# A nanobody against a Bradyrhizobium cupin, replacement by replacement

A leucine sits on a helix near the end of the target, a cupin domain-containing protein from an unclassified Bradyrhizobium. The starting nanobody gathers side chains around it, while also reaching nearby charged residues and lying along a strand. All structures and binding effects here come from prediction rather than measurement.

Target sequence: MMLLSQISCSKHTSPDMADQPRDIGPEEARTKGVSIEHNEMPNGEFRFRLKHDDGTAYIRTEATDSGGWQKSHYHRNVRETYIVQRGKMALAELVEGALKIRIFGPNEICTTEPNVSHNVYMYRNSVIHTVKHGEAGDSADRHSNPLLDEKTAHLDESDITRLETK

Starting nanobody: EVQLAESGGGLVEPGGSLRLSCAASGRTSSIAIMGWGRQAPGKQRELVATIFDDGTTRYVDSVKGRFTISRDNAKNTVYLQMNSLKPEDTAVYYCNALVDLGENWYLESWGQGTQVTVSS

Modelled complex:
């Protein structure tokens, strides 16, 4: 565009422009490894993501009217922190072969550890934030765990709610 | 620190019946769910039936109408009545519990298992 003959872009490099943020377009963001990926998932959840190529991310997840389980997995390096914005979620982990479940709502936070298999149940109409952080990973960092899926698949929201009711 | 002890397994002919028992001991007031799973040779363990504190029951489709889970709160014992048994019901049957650890944390516990063999 303006290789050697033009100074037309100097205004965003000028020191007197330093008080204002400079917009970064999608292509420049990609050169820094940053992208946006928004999906409606096969289970119907909406996921709005800001991602980096190193495997870190922020994800807003909006549950369906029926809620449901996601898919079980673990990471070798990355940690995942879950924050409930609205509603509730259950976090299921496989710890030394045993199913461990925690149910939590707004103002409660949980972080998964590397190499610990986990799955998430989202209560109907819930909203959660997920932050993938810690040591950087790549696409080979995430591994599925069908055994944990099998242990959780039969538990629906009424079953999980009964755990809370004594 | 919940211990689960199964009994009542054995050899039975097709069409027959068996009643499995699972006695819980230790911190039994912490048990939120009890249930039965089974593992056939060469297969993964699968849940078969569950019973909640409020008496609600759940069954997998392959046993609905044939198996009944029940509980005796005074004895901390859960039963699995198995009727119309088929050769494909042959497995080790395990009692399980989901134990309340407090603060909405729950941990699964399993018994040692009891063999059920359905054969003519």
């Amino acid at each position: 565009m303006m290789l050697l003959s033009q100074i037309s872009c100097s205004k965003h490099t000028s020191p007197d422009m330093a008080d204002q943020p400079r917009d970064i377009g999608p292509e420049e963001a990609r050169t820094k490894g940053v992208s946006i990926e928004h999906n409606e998932m096969p289970n119907g959840e909406f996921r709005f993501r800001l991602k980096h190529d190193d495997g870190t991310a922020y994800i807003r997840t909006e549950a369906t009217d029926s809620g449901g389980w996601q898919k079980s997995h673990y990471h070798r390096n990355v940690r995942e922190t879950y924050i409930v914005q609205r509603g509730k979620m259950a976090l299921a982990e496989l710890v030394e072969g045993a199913l461990k479940i925690r149910i939590f709502g707004p103002n409660e936070i949980c972080t998964t550890e590397p190499n610990v298999s986990h799955n998430v149940y989202m209560y109907r109409n819930s909203v959660i934030h997920t932050v993938k952080h810690g040591e950087a990973g790549d696409s080979a960092d995430r591994h599925s765990n069908p055994l944990l899926d099998e242990k959780t698949a039969h538990l629906d929201e009424s079953d999980i709610t009964r755990l809370e009711t004594k | 620190e919940v211990q689960l002890a199964e009994s009542g397994g054995g050899l039975v002919e097709p069409g027959g019946s068996l009643r499995l028992s699972c006695a819980a001991s230790g911190r039994t007031s912490s048990i939120a769910i009890m249930g039965w799973g089974r593992q056939a040779p060469g297969k993964q363990r699968e849940l078969v039936a569950t019973i909640f504190d409020d008496g609600t029951t759940r069954y997998v489709d392959s046993v609905k109408g044939r198996f009944t889970i029940s509980r005796d709160n005074a004895k901390n014992t859960v039963y699995l009545q198995m009727n119309s048994l088929k050769p494909e019901d042959t497995a080790v049957y395990y009692c399980n519990a989901l134990v309340d650890l407090g603060e909405n944390w729950y941990l699964e516990s399993w018994g040692q298992g009891t063999q059920v063999t359905v054969s003519s």

Numbering runs sequentially along each chain, not by an antibody scheme. Replacements are always in the binder, and each mutant is compared with the incumbent, the best design so far.

## L98F and N104F

Q: In CDR3, L98 touches the target's helical leucine, L163, and N104 pairs backbones with target I103. Would two phenylalanines likely compromise the hold?

A: Yes, severely, and no reliable pose emerges. The rings may be too bulky, though neither can be blamed individually.

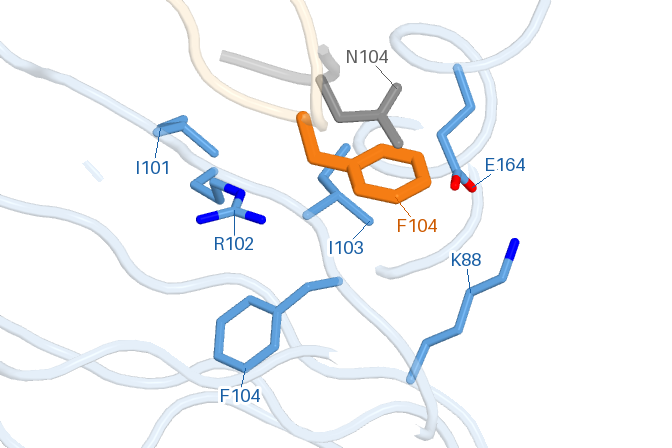
N104F on the earlier pose near target I101, R102 and I103, with the old side chain gray, the new one orange and the target blue. Each close-up shows one of several predicted models, with close polar atoms joined by dashes; a bond that most other predictions lack is treated as absent in the text.

## E108L

Q: CDR3's E108 hydrogen-bonds to the backbone of target L99 and forms a salt bridge with target K151. Is E108L predicted to be the better binder?

A: No, it is predicted worse, and its placement is uncertain. Leucine cannot make the salt bridge, which probably helps secure this end of the loop.

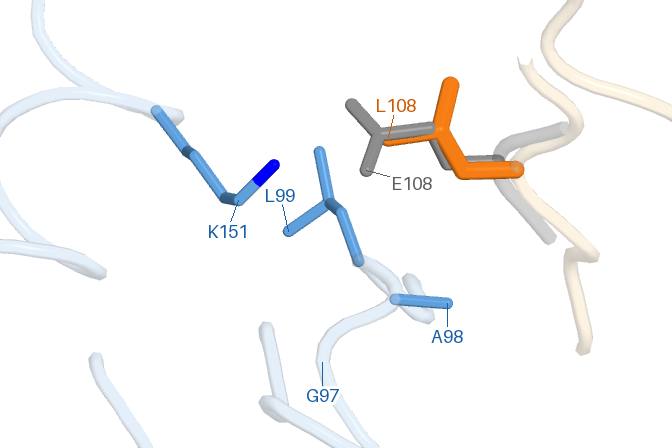
E108L on the earlier pose, with target A98, L99 and K151.

## L107P

Q: CDR3's L107 rests against target K100. If we swap in proline, does the modelled hold change?

A: Yes, it weakens drastically, leaving no dependable pose. Both neighbors pair backbones with the target strand, and proline, rigid and lacking an amide hydrogen, likely distorts that stretch.

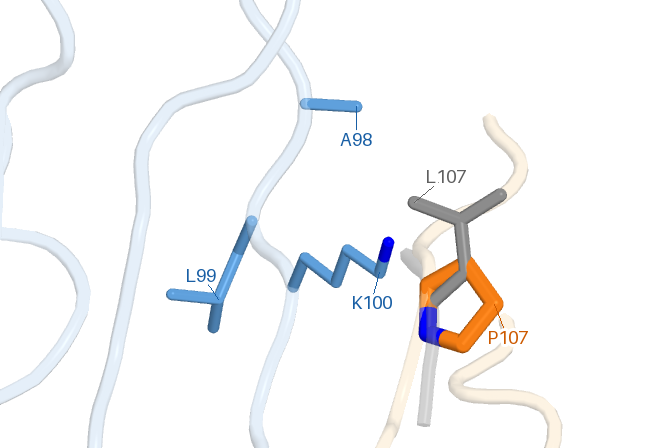
L107P on the earlier pose, with target A98, L99 and K100.

## D53S and R58K

Q: In CDR2, D53 has no steady partner. R58 bonds to target S158 and D159 but lies near the like-charged target R162. Would D53S with R58K likely compromise the hold?

A: Unlikely; it would probably tighten, and this mutant becomes the incumbent. S53 touches target K166, while K58 forms salt bridges with target D156 and D159 and hydrogen-bonds to the target's H154 backbone. Lysine may reach the acids with less repulsion from R162, but the credit belongs to the pair.

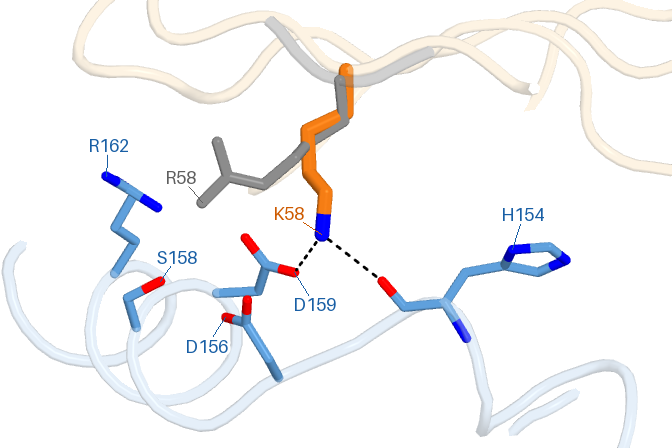
R58K with target H154, D156, D159 and R162.

## E103D

Q: CDR3's E103 only grazes target R102. Is E103D predicted to bind better?

A: No, it is predicted comparable, so the incumbent stays. D103 hydrogen-bonds to R102 through its backbone, and new bonds reach target E164, T165 and K166, but binder K58 loses its bridge to target D156. These changes may cancel.

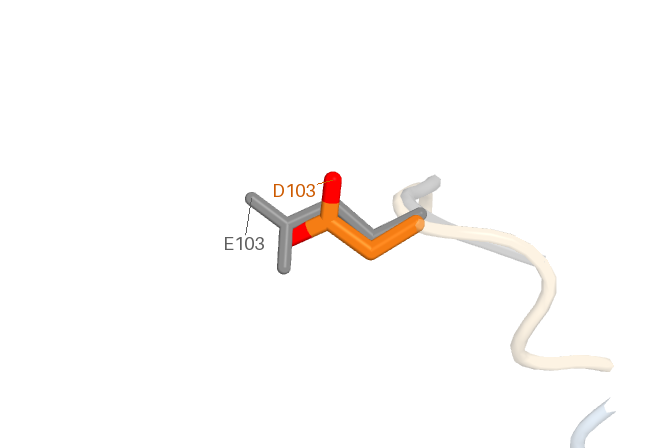
E103D, with no target residue near enough to draw.

## S53R and L98E

Q: Binder S53 touches target K166, and binder L98 meets target L163. With S53R and L98E, is the predicted hold any different?

A: Yes, it is much weaker, and the binder cannot be placed reliably. Arginine could repel K166, and glutamate puts charge against a hydrophobic surface. Either could be responsible.

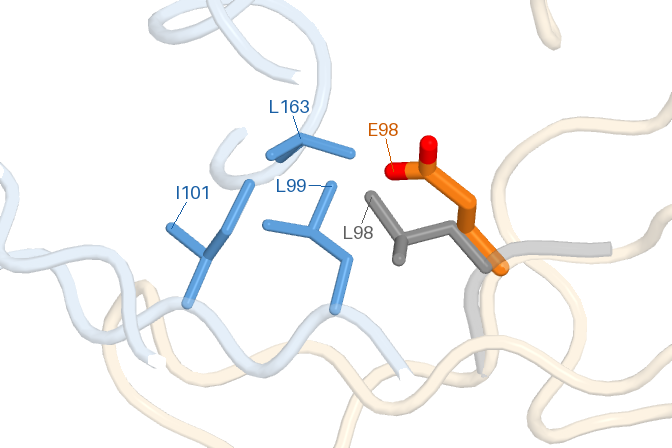
L98E on the earlier pose, with target L99, I101 and L163.

## I33F

Q: CDR1's I33 also leans on target L163. Would I33F likely compromise the hold?

A: Unlikely; it probably stays about the same, and the incumbent remains. F33 keeps the contact, suggesting room for a larger hydrophobic group but no reward for it.

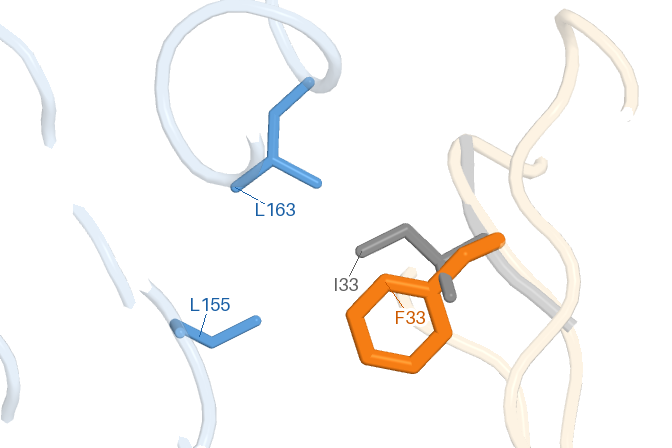
I33F with target L155 and L163.

## N104I

Q: Binder N104 pairs backbones with target I103. Is N104I predicted to be the better binder?

A: No, it is predicted worse. The pose shifts, and I104 touches target K100 and R102 and pairs with target I101, which binder Y106 gives up. A hydrophobic residue here may favor a poorer strand alignment.

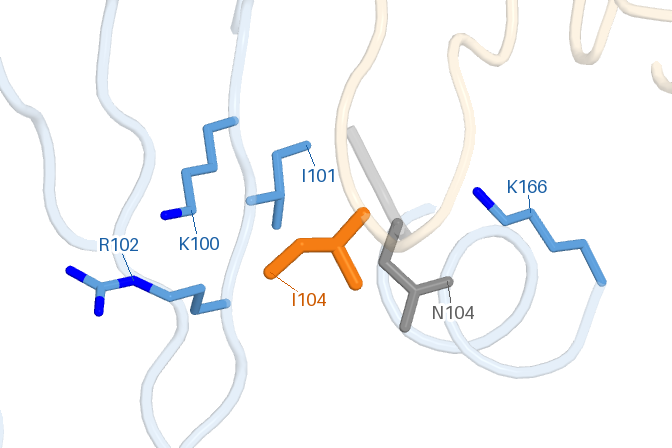
N104I with target K100, I101 and R102, the old binder laid onto the new pose.

## K58Q

Q: Binder K58 bridges target D156 and D159 and bonds to the target's H154 backbone. If we swap in glutamine, does the computed hold change?

A: Yes, it falls sharply, with no trustworthy pose. Glutamine can hydrogen-bond but is neutral, so this acidic patch appears to need a positive charge.

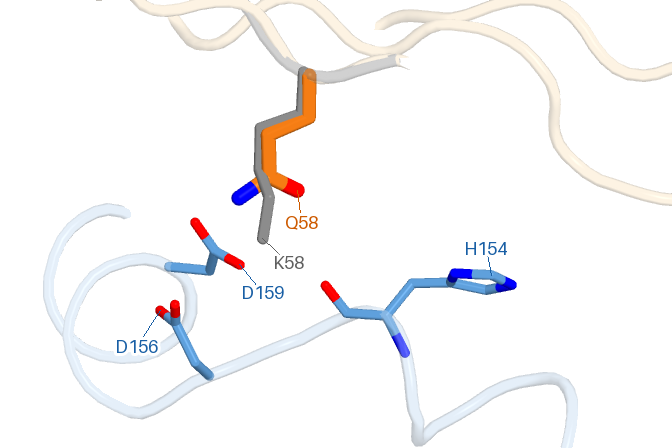
K58Q on the earlier pose, with target H154, D156 and D159.

## L107E

Q: Binder L107 lies against target K100. Would L107E likely compromise the hold?

A: Yes, it likely would. E107 touches K100 without forming a salt bridge, and binder W105 loses contact with target K100 and C110. Leucine may better suit the lysine's hydrocarbon stem.

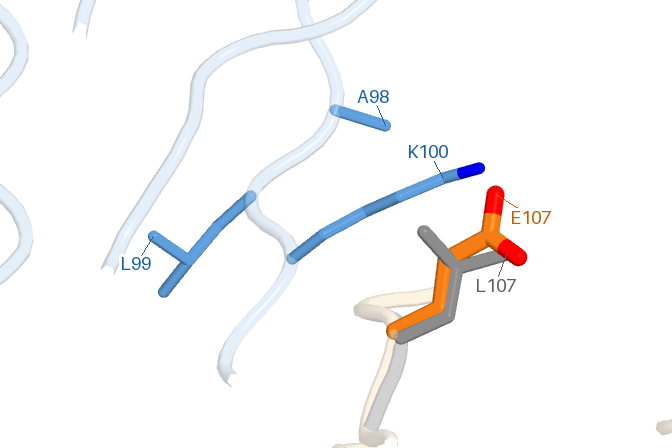
L107E with target A98, L99 and K100.

## W105Q

Q: CDR3's W105 spreads across target K100, I101, R102 and C110. Is W105Q predicted to bind better?

A: Yes, it is predicted better and becomes the incumbent. Q105 hydrogen-bonds to K100 and still touches R102. A smaller, polar side chain may suit these charged neighbors better than a bulky ring.

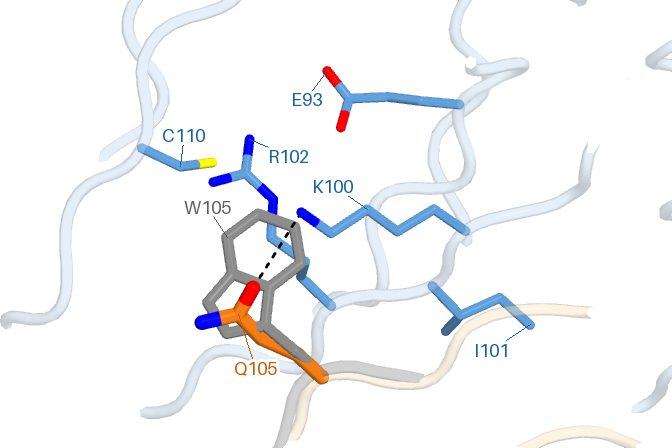
W105Q with target K100, I101, R102 and C110.

## S29Y

Q: CDR1's S29 has no steady target contact. Does swapping in tyrosine alter the predicted hold?

A: Yes, it loosens. Y29 finds no partner either, yet the pose shifts and binder N104 pairs with target I101 instead of I103. The contacts do not explain how tyrosine causes this.

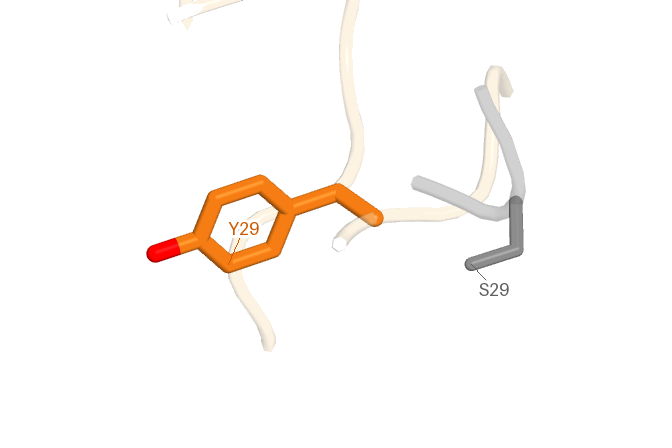
S29Y, the old binder laid onto the new pose, with no target residue near enough to draw.

## L98R

Q: Binder L98 sits against target L163. Would L98R alone likely compromise the hold?

A: Yes, badly, and no credible pose remains. This hydrophobic spot probably rejects a long, charged side chain. The earlier paired mutants with phenylalanine and glutamate here are also consistent with a preference for leucine.

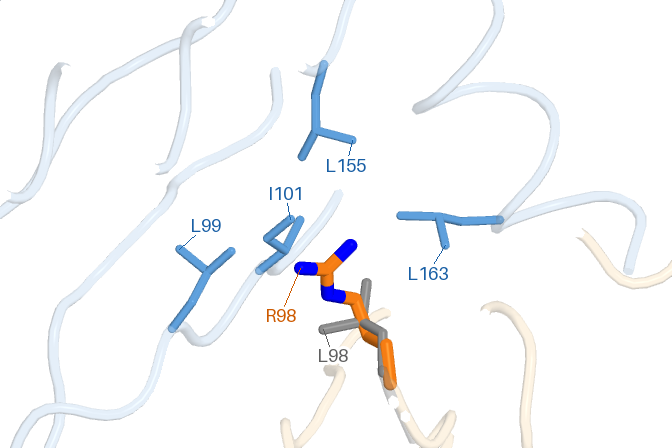
L98R on the earlier pose, with target L99, I101, L155 and L163.

## I33V and F52I

Q: Binder I33 touches target L163, and CDR2's F52 lies against target D159 and R162. Is I33V with F52I predicted to be the better binder?

A: No, it is predicted far worse, without a convincing pose. Both side chains shrink, possibly leaving gaps along the helix, but their effects cannot be separated.

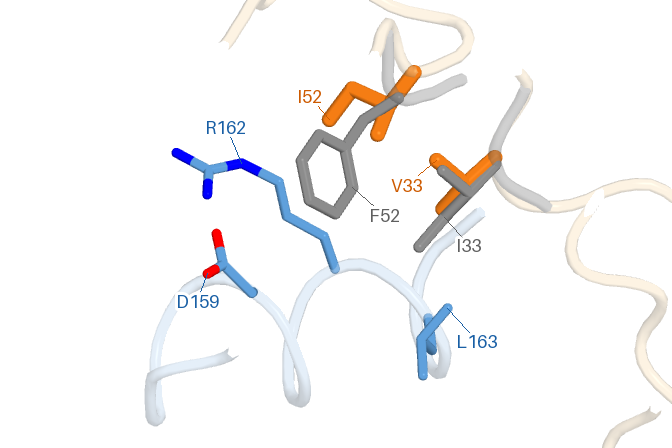
F52I and I33V on the earlier pose, with target D159, R162 and L163.

## D100E

Q: In the incumbent, CDR3's D100 just brushes target K166. If we swap in glutamate, does the modelled hold differ?

A: Yes, it improves, making this mutant the incumbent. E100 hydrogen-bonds to target T165, which binder E103 and N104 now also engage, although binder Q105 loses its bond to target K100. The extra methylene plausibly supplies the reach.

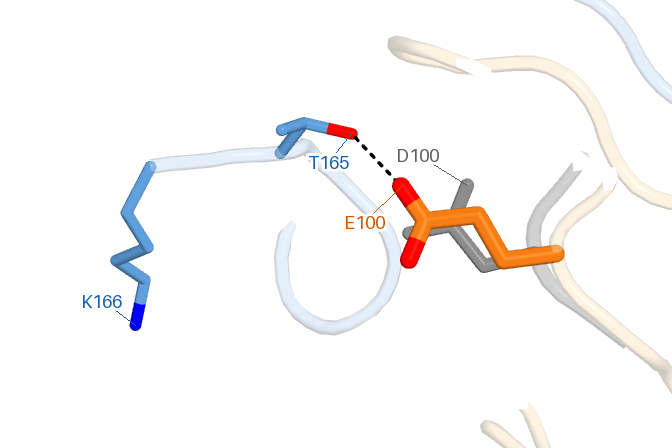
D100E with target T165 and K166.

## E108S

Q: Binder E108 touches target A98, bonds to the target's L99 backbone and bridges target K151. Would E108S likely compromise the hold?

A: Yes, it likely would. The pose shifts, S108 hydrogen-bonds to K151 while leaving L99, and binder E100 loses target T165. As with leucine, the missing negative charge is a plausible cause.

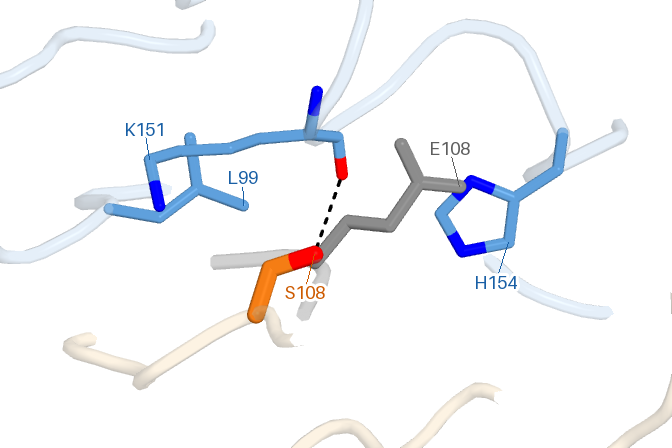
E108S with target L99, K151 and H154, the old binder laid onto the new pose.

## The resulting design

The overall best carries D53S, R58K, W105Q and D100E. It is predicted to bind far better than the starting nanobody, with a confidently modelled interface.

Final sequence: EVQLAESGGGLVEPGGSLRLSCAASGRTSSIAIMGWGRQAPGKQRELVATIFSDGTTKYVDSVKGRFTISRDNAKNTVYLQMNSLKPEDTAVYYCNALVELGENQYLESWGQGTQVTVSS

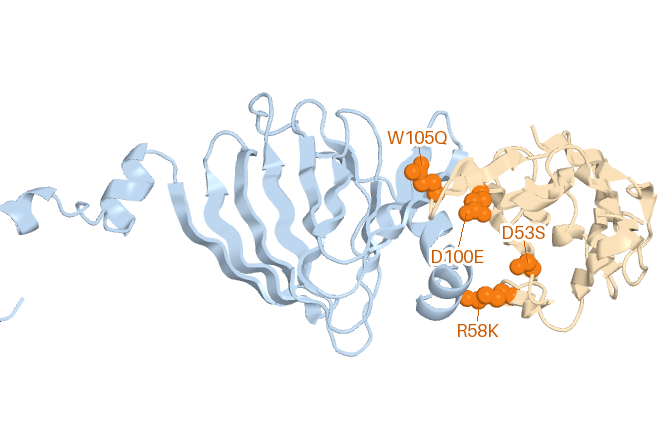
The final complex, with the target pale blue, the binder pale orange and the changed side chains as orange spheres.

## What this target wants

The predictions favor hydrophobic cover for target L163, supplied by binder I33, L98 and Y106. Position 33 tolerates phenylalanine, while 98 does best with leucine among the residues tried. Nearby, binder F52 lies against target D159 and R162, and binder D54 forms a salt bridge with R162.

They also favor backbone pairing of binder N104, Y106 and E108 with target I103, I101 and L99, respectively. Between these, glutamine suits binder position 105 and leucine suits 107.

Around this core, the modelled preferences are lysine at 58 for target D156 and D159, glutamate at 108 for target K151, and glutamate at 100 to reach target T165.

The predictions argue against charge at binder position 98, neutral residues at 58 or 108, proline or glutamate at 107, isoleucine at 104, tyrosine at 29, and shrinking 33 and 52 together.